Side-chain changes in a minibinder against Microcaecilia unicolor galectin

The target, galectin from Microcaecilia unicolor: MATDSRISVDHRLNGILIPHSIVTILGKIKPDPDRLGIDFRKDNRNICFHFDVRFKGSKKIVCNNLKDDVYGIEEIKSDISPFSPGKTFKIDIECMEDCFKVSVDDNYLLTFNARMKPLKDINHINIWGDIEFSGCLITLK

The starting design, a 72-residue minibinder: LSTKILFFIGDLDPTEEEILEILRENGVILDPSVTVSDLDIEESPNKSDNYKEFIVILPNDEKVYLTILKRQ

Computed backbone of the complex, before any changes:
């Protein structure tokens, strides 16, 4: 009961994402977090967009893809200041054929260029880490 | 004509008032004057022991697919 458990929420998307779809994740970062992550996944061996906030060690945001169980080249942002322990957050991810645009609390954070297409091949979203998950809202335009 | 999909972890048997509160907490309904009588809420046949789906029609005719995932 008192033990901090890392959450993992997986929800099937079934190819519903279209250009300009917005995925909004609401939650609260735990007081002593290690990681917060979001995966846009084709299947168990393939992640189209891996978004990984690391709070311990070299504090950074790592973006990557996974293709047939092999991670691609990491894209790193060294400033994790939008993500504070104990703070509520709103992550917005605008999904385009060519990229994913990420904003936190309505401020632009980063853009990850898509390496694996088409967008409709994304079949799952996984939200995980040291957070209290409130909800995930997907707005289809 | 937008469509919204909302999923969260919760109890699978909510009241209509609990559904309204969920929609408010997740930024779907911002107008505090909205009540359950302003919503059309139906349980979808898309369900299992581990999730339920509700289809909610908002006052502006916007459709929301609400999925509740059972806490594991």
């Amino acid at each position: 009961m008192a033990t901090d458990s890392r959450i993992s929420v997986d929800h099937r998307l079934n190819g519903i994402l279209i250009p300009h779809s917005i995925v909004t994740i609401l939650g609260k970062i735990k007081p002593d977090p290690d990681r917060l992550g979001i995966d846009f996944r084709k299947d168990n061996r393939n992640i189209c967009f891996h978004f990984d906030v690391r709070f311990k060690g070299s504090k950074k945001i790592v973006c990557n893809n996974l293709k047939d169980d092999v991670y691609g080249i990491e894209e790193i942002k060294s400033d994790i200041s939008p993500f504070s322990p104990g703070k509520t957050f709103k992550i917005d991810i605008e999904c385009m054929e060519d990229c994913f645009k990420v904003s936190v609390d309505d401020n632009y954070l980063l853009t990850f260029n898509a390496r694996m297409k088409p967008l409709k091949d994304i079949n799952h979203i996984n939200i995980w880490g040291d957070i209290e998950f409130s909800g995930c809202l997907i707005t289809l335009k | 004509l937008s469509t919204k999909i909302l999923f969260f972890i919760g109890d699978l048997d909510p009241t209509e008032e609990e559904i309204l509160e969920i929609l408010r907490e997740n930024g779907v309904i911002l107008d505090p004057s909205v009540t359950v009588s302003d919503l059309d809420i139906e349980e979808s046949p898309n369900k299992s022991d581990n999730y339920k789906e509700f289809i909610v029609i908002l006052p502006n005719d916007e459709k929301v697919y609400l999925t509740i995932l059972k806490r594991q």

The site is mostly β-strand. The binder's first strand pairs with a target strand, with backbone hydrogen bonds from binder Thr3, Ile5 and Phe7 to target Leu140, Ile138 and Cys136, respectively. Binder Lys4, Leu6 and Val28 gather around target Leu137, while binder Phe7 lies among target Val9, His11, Ile125, Ile127, Phe133 and Cys136.

All structures and outcomes here come from comparing computationally predicted interfaces, and none is measured. Each variant is made from, and judged against, the best design so far, called the incumbent. Residues belong to the binder unless marked as the target's.

1. What do T3Y and V28M do to the starting design? Predicted affinity decreases sharply. Tyr3 rests against target Leu140 but lacks the backbone hydrogen bond that Thr3 makes there. Met28, in a loop, still meets target Leu137, while Asn26 leaves target Leu26. Frayed strand pairing or crowding by methionine could be responsible.

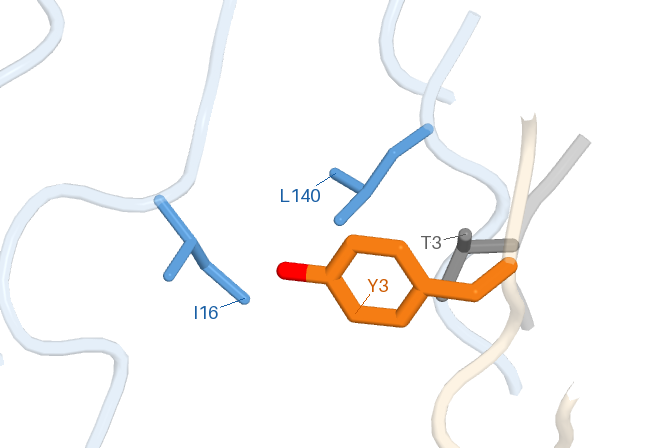
T3Y is shown near target Ile16 and Leu140, with the old side chain gray, the new one orange and target residues blue. These views use one predicted model apiece and draw its polar contacts as dashes; the description keeps to bonds found in a majority of the models.

2. How does T3V with F7L fare? This variant is expected to be a much weaker binder. Both positions keep their backbone bonds, and Val3 adds contact with target Leu140. Leu7, however, packs only against target Val9, suggesting that leucine underfills the hydrophobic space the ring occupies.

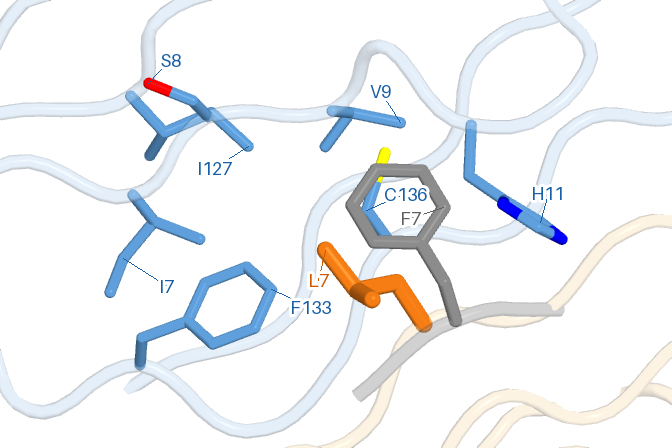
F7L is shown with target Val9, His11, Ile127, Phe133 and Cys136.

3. What follows from F8M and D61G? Predicted affinity increases, and this variant becomes the incumbent. Met8, like Phe8, only grazes target Phe133, Ser134 and Gly135, and position 61, in the fourth strand, has no lasting target contact before or after. The contacts do not explain the gain.

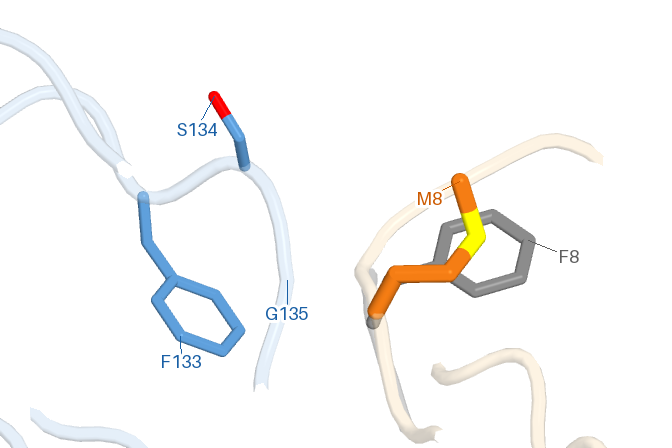
F8M is shown beside target Phe133, Ser134 and Gly135.

4. What is the effect of L1A with L6F? Predicted affinity is about the same, so the incumbent stays. Position 1 remains clear of the target. Phe6 keeps leucine's contact with target Leu137 and spreads onto target Gly135 and Cys136, but the broader footprint brings no evident benefit.

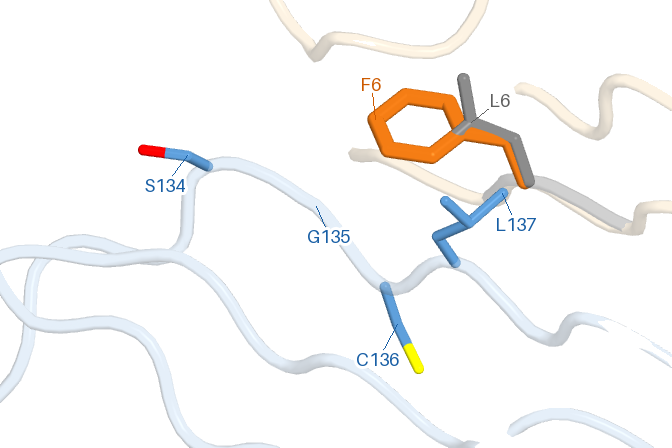
L6F is shown with target Gly135, Cys136 and Leu137.

5. What happens with K4R and L6E? Predicted affinity decreases greatly, and the binder can no longer be placed reliably. In the incumbent, Lys4 and Leu6 both lie against target Leu137. Glutamate would put a charge beside that nonpolar side chain, a plausible cost, though arginine may contribute.

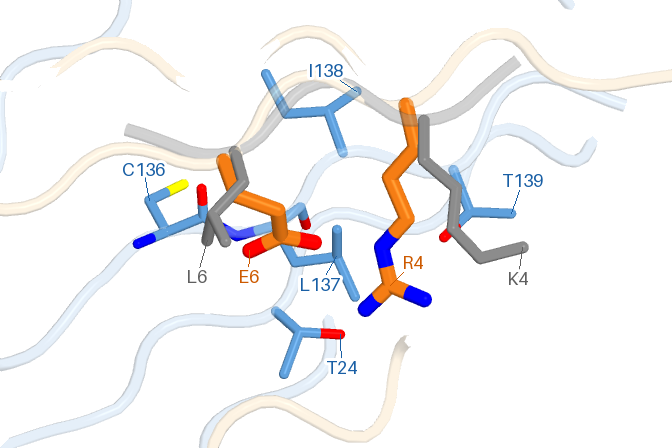
L6E and K4R are laid onto the earlier design's pose, near target Cys136, Leu137 and Thr139.

6. How does I5H with E25F compare? Predicted affinity holds roughly level, and neither change is kept. His5 preserves the backbone bond to target Ile138 and touches target Ile16 and Leu140. Phe25 stays peripheral on the helix, and Asn26 loses target Leu26. The strand pairing appears to tolerate histidine here.

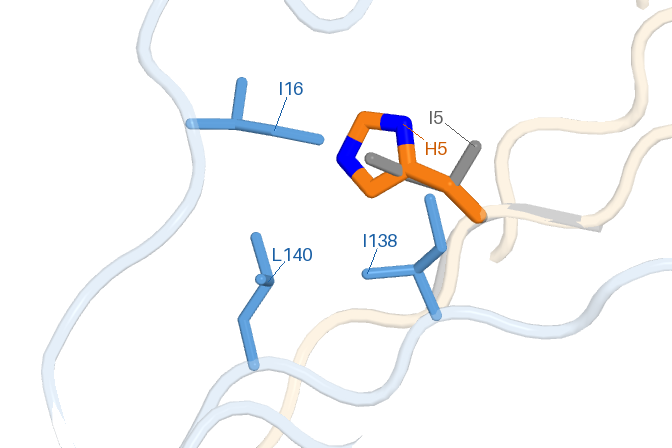
I5H is shown among target Ile16, Ile138 and Leu140.

7. What comes of S2N and F7M? A much weaker binder is expected. Asn2 gains contact with target Thr139, Leu140 and Lys141, but Met7 fails to reach target Ile125 and Ile127. Although hydrophobic, flexible methionine probably substitutes poorly for a broad, rigid ring.

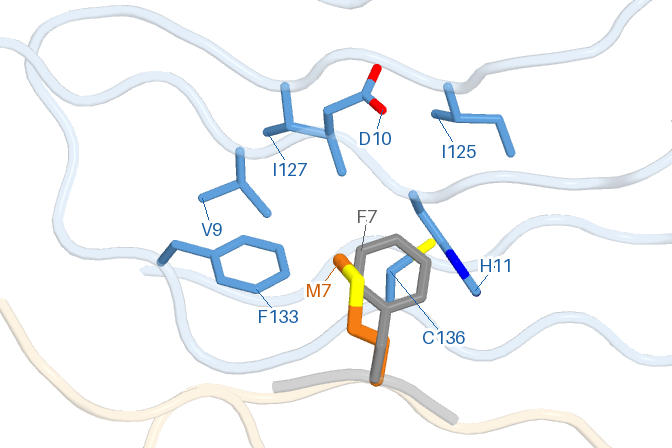
F7M is shown with target Val9, His11, Ile125, Ile127 and Phe133.

8. What about S2A with V28I? Predicted affinity decreases steeply. Ala2 stays at the margin and Ile28 still meets target Leu137, yet the unchanged Phe7 loses target Ile125, Ile127 and Phe133. Extra bulk at position 28 may disturb how the binder sits, though these lost contacts need not be the cause.

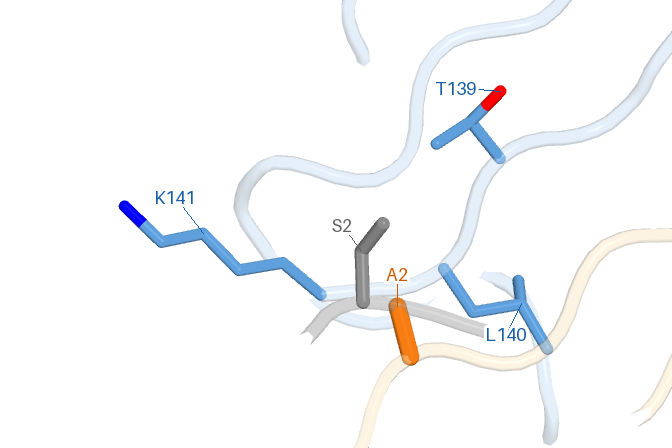
S2A is shown near target Thr139, Leu140 and Lys141.

9. How do L6F and F7V act together? The variant is expected to be a weaker binder, and its pose shifts. Phe6 again covers more of the target strand, while Val7 keeps only the backbone bond and packing with target Val9. Neighbouring strand residues point opposite ways, so a ring at position 6 is unlikely to replace one at 7.

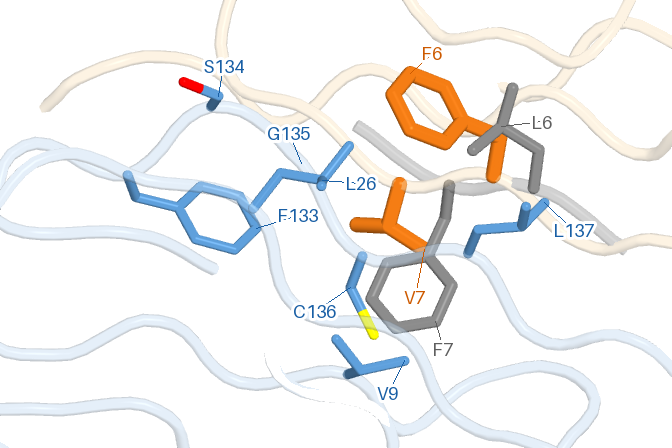
F7V and L6F are shown with target Val9, Phe133, Cys136 and Leu137.

10. What do K4T and F7Y yield? Predicted affinity decreases sharply, leaving no trustworthy pose. Tyrosine would bring a hydroxyl into the largely nonpolar surroundings of Phe7, which may be costly. Replacing Lys4, which lies along target Leu137 and Thr139, could also matter.

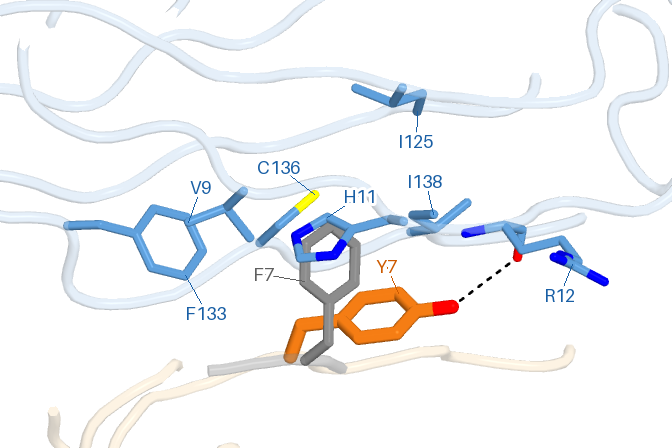
F7Y is shown with target Val9, His11, Ile125 and Phe133.

11. Where does T3S with F7M stand? It is expected to be a far weaker binder. Both backbone bonds survive, but Met7 packs against just His11 and Cys136 of the target. Strand pairing apparently cannot make up for the missing ring.

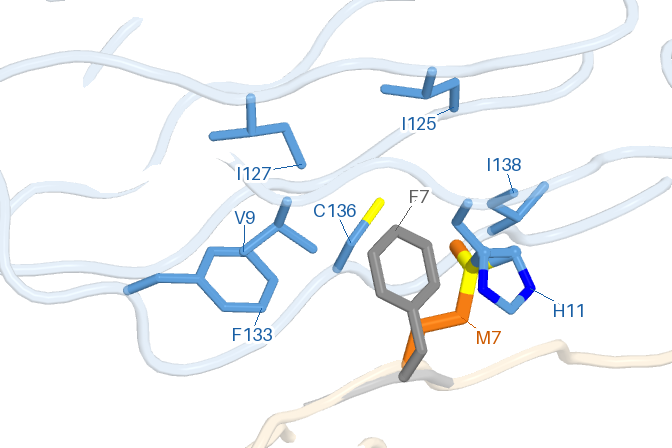
F7M is shown among target Val9, His11, Phe133 and Cys136.

12. What results from M8K and V28F? There is a large decrease in predicted affinity. Lys8 gains a hydrogen bond to the backbone of target Ser134. Phe28 still touches target Leu137, but Asn26 loses target Leu26. Every enlargement of Val28 so far accompanies a large loss, suggesting limited room, although none is tested alone.

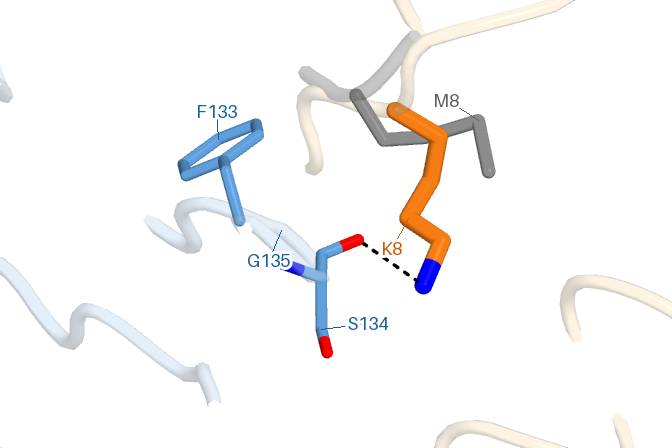
M8K is shown beside target Phe133, Ser134 and Gly135.

13. How does the design respond to L1E and M8S? Predicted affinity is essentially unchanged, and the incumbent remains. Glu1 skims the end of the target chain, and Ser8 hydrogen-bonds to the backbone of target Ser134. Phe7 loses the same contacts as in variant 8, so their loss alone cannot explain that earlier decrease.

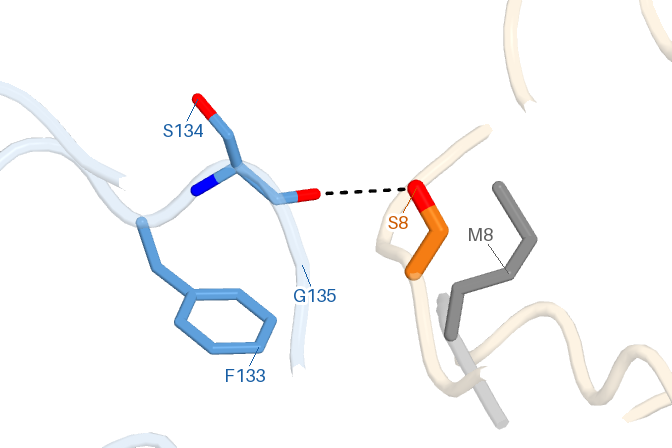
M8S is shown beside target Phe133, Ser134 and Gly135.

14. What happens with S48G and L69Y? This variant is expected to be a stronger binder and becomes the incumbent. Leu69, in the fourth strand, only brushes target Val9, whereas Tyr69 lies against target Val9 and His11 and hydrogen-bonds to the histidine. A ring with a polar tip suits this mixed surface and is the likelier cause, though Gly48, in a loop off the interface, may contribute.

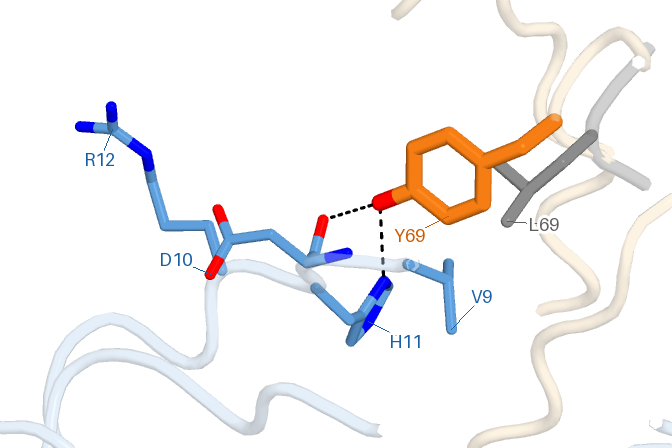
L69Y is shown with target Val9, Asp10, His11 and Arg12.

15. What is the effect of F7P with I9V? Predicted affinity decreases greatly, and the binder's placement becomes uncertain. Proline lacks both the aromatic ring and the backbone NH used in strand pairing, so it probably disrupts the bond to target Cys136. Valine also shortens a side chain that contacts target Val9 and Phe133.

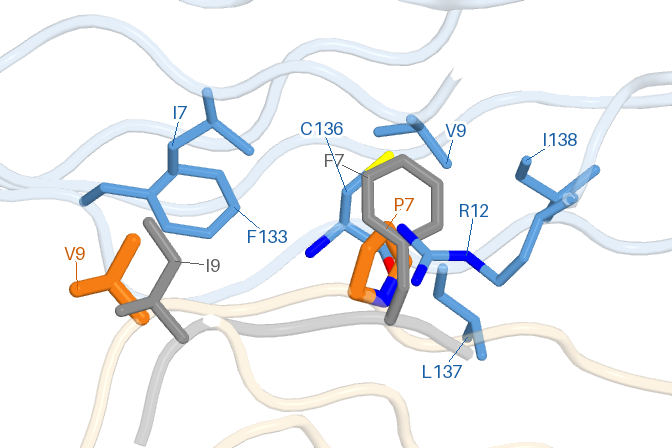
F7P and I9V are shown with target Val9, Phe133 and Cys136.

16. How do K4I and F7M fare? The expectation is a much weaker binder. Ile4 retains contact with target Leu137. Met7 touches target His11, Cys136 and Ile138 but misses the ring's other partners, and Ile5 stops packing against target Ile138. Losing phenylalanine is again the likeliest explanation.

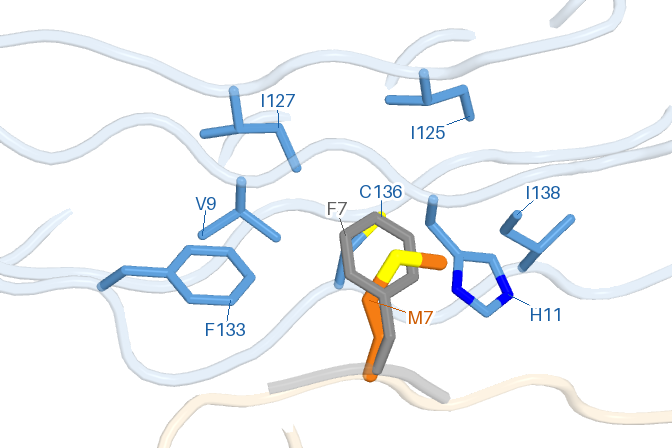
F7M is shown with target His11, Phe133, Cys136 and Ile138.

17. What follows from K4A and T67Q? Predicted affinity decreases. Ala4 scarcely reaches target Leu137, and Gln67, in the fourth strand, trades threonine's packing against target His11 for a hydrogen bond. Ile5 and Tyr69 also lose nonpolar contacts, which the new bond seemingly fails to offset.

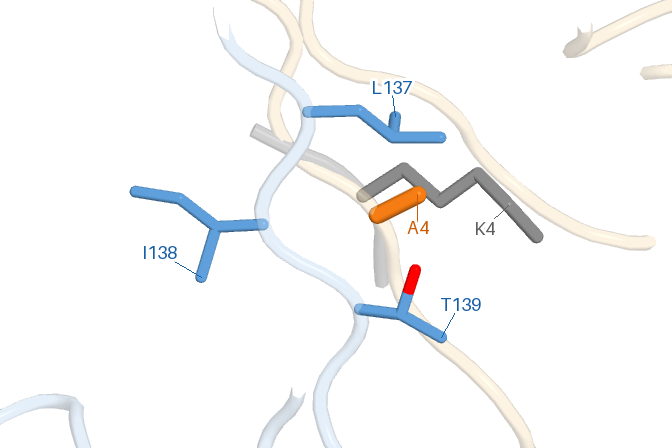
K4A is shown near target Leu137, Ile138 and Thr139.

18. What do E25S and Y69I do? The variant is expected to be a far weaker binder. Position 25 remains marginal, while Ile69 hardly reaches target Val9 and His11 and cannot make tyrosine's hydrogen bond. This supports the inference that Tyr69 drives the gain in variant 14.

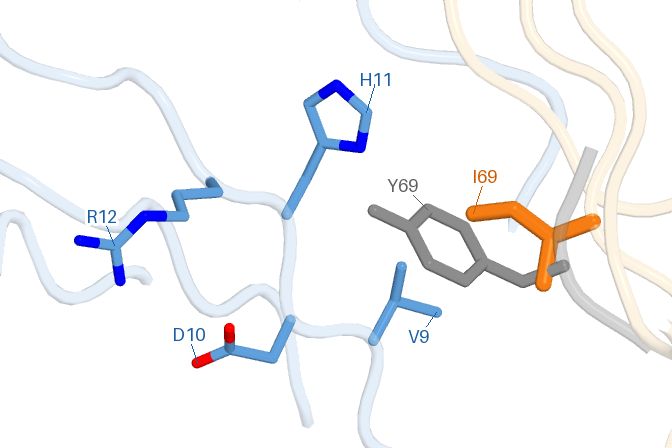
Y69I is shown with target Val9, Asp10, His11 and Arg12.

19. How does F7L with M8H compare? Predicted affinity decreases. His8 and Asn26 gain hydrogen bonds to the target backbone at Ser134 and Gly135, respectively. Leu7, however, packs only against target His11 and Cys136, and Ile5 loses its packing. The added polar contacts appear insufficient to replace the hydrophobic ones.

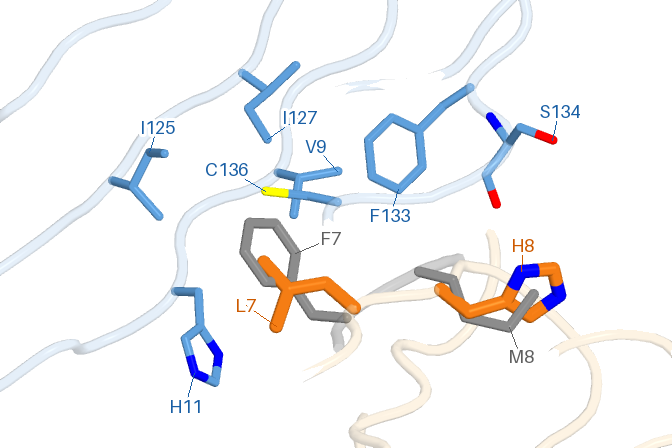
F7L and M8H are shown with target His11, Phe133, Ser134 and Cys136.

The best design is variant 14, which carries F8M, S48G, D61G and L69Y and is expected to be a much stronger binder than the start: LSTKILFMIGDLDPTEEEILEILRENGVILDPSVTVSDLDIEESPNKGDNYKEFIVILPNGEKVYLTIYKRQ

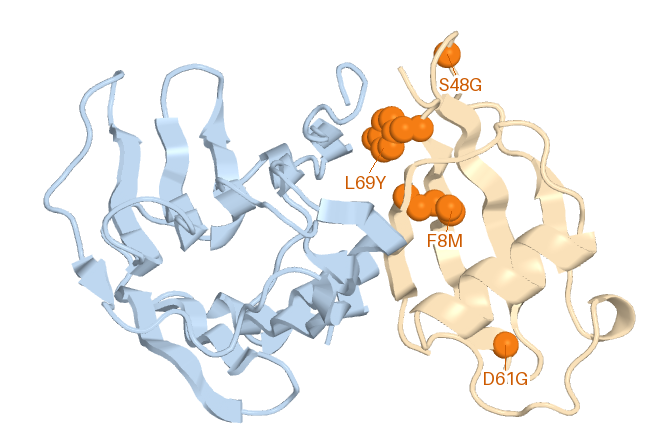
The final complex is shown with the target pale blue, the binder pale orange and the side chains that differ from the start as orange spheres.

Against this galectin, the predictions favor a strand whose positions 3, 5 and 7 pair with the backbone of target Leu140, Ile138 and Cys136. They favor phenylalanine at position 7, accompanied by Ile9, for the hydrophobic patch around target Val9 and Phe133. On the strand's other face, Leu6 and the long carbon chain of Lys4 join a compact Val28 around target Leu137. Tyrosine is preferred at position 69, where it offers both packing and a hydrogen bond to target His11, alongside Thr67.

The predictions argue against aliphatic residues, proline or tyrosine at position 7, larger residues at 28, a negative charge at 6 and isoleucine at 69. Because every change comes paired with another, each of these preferences is an inference, and the best supported is keeping Phe7.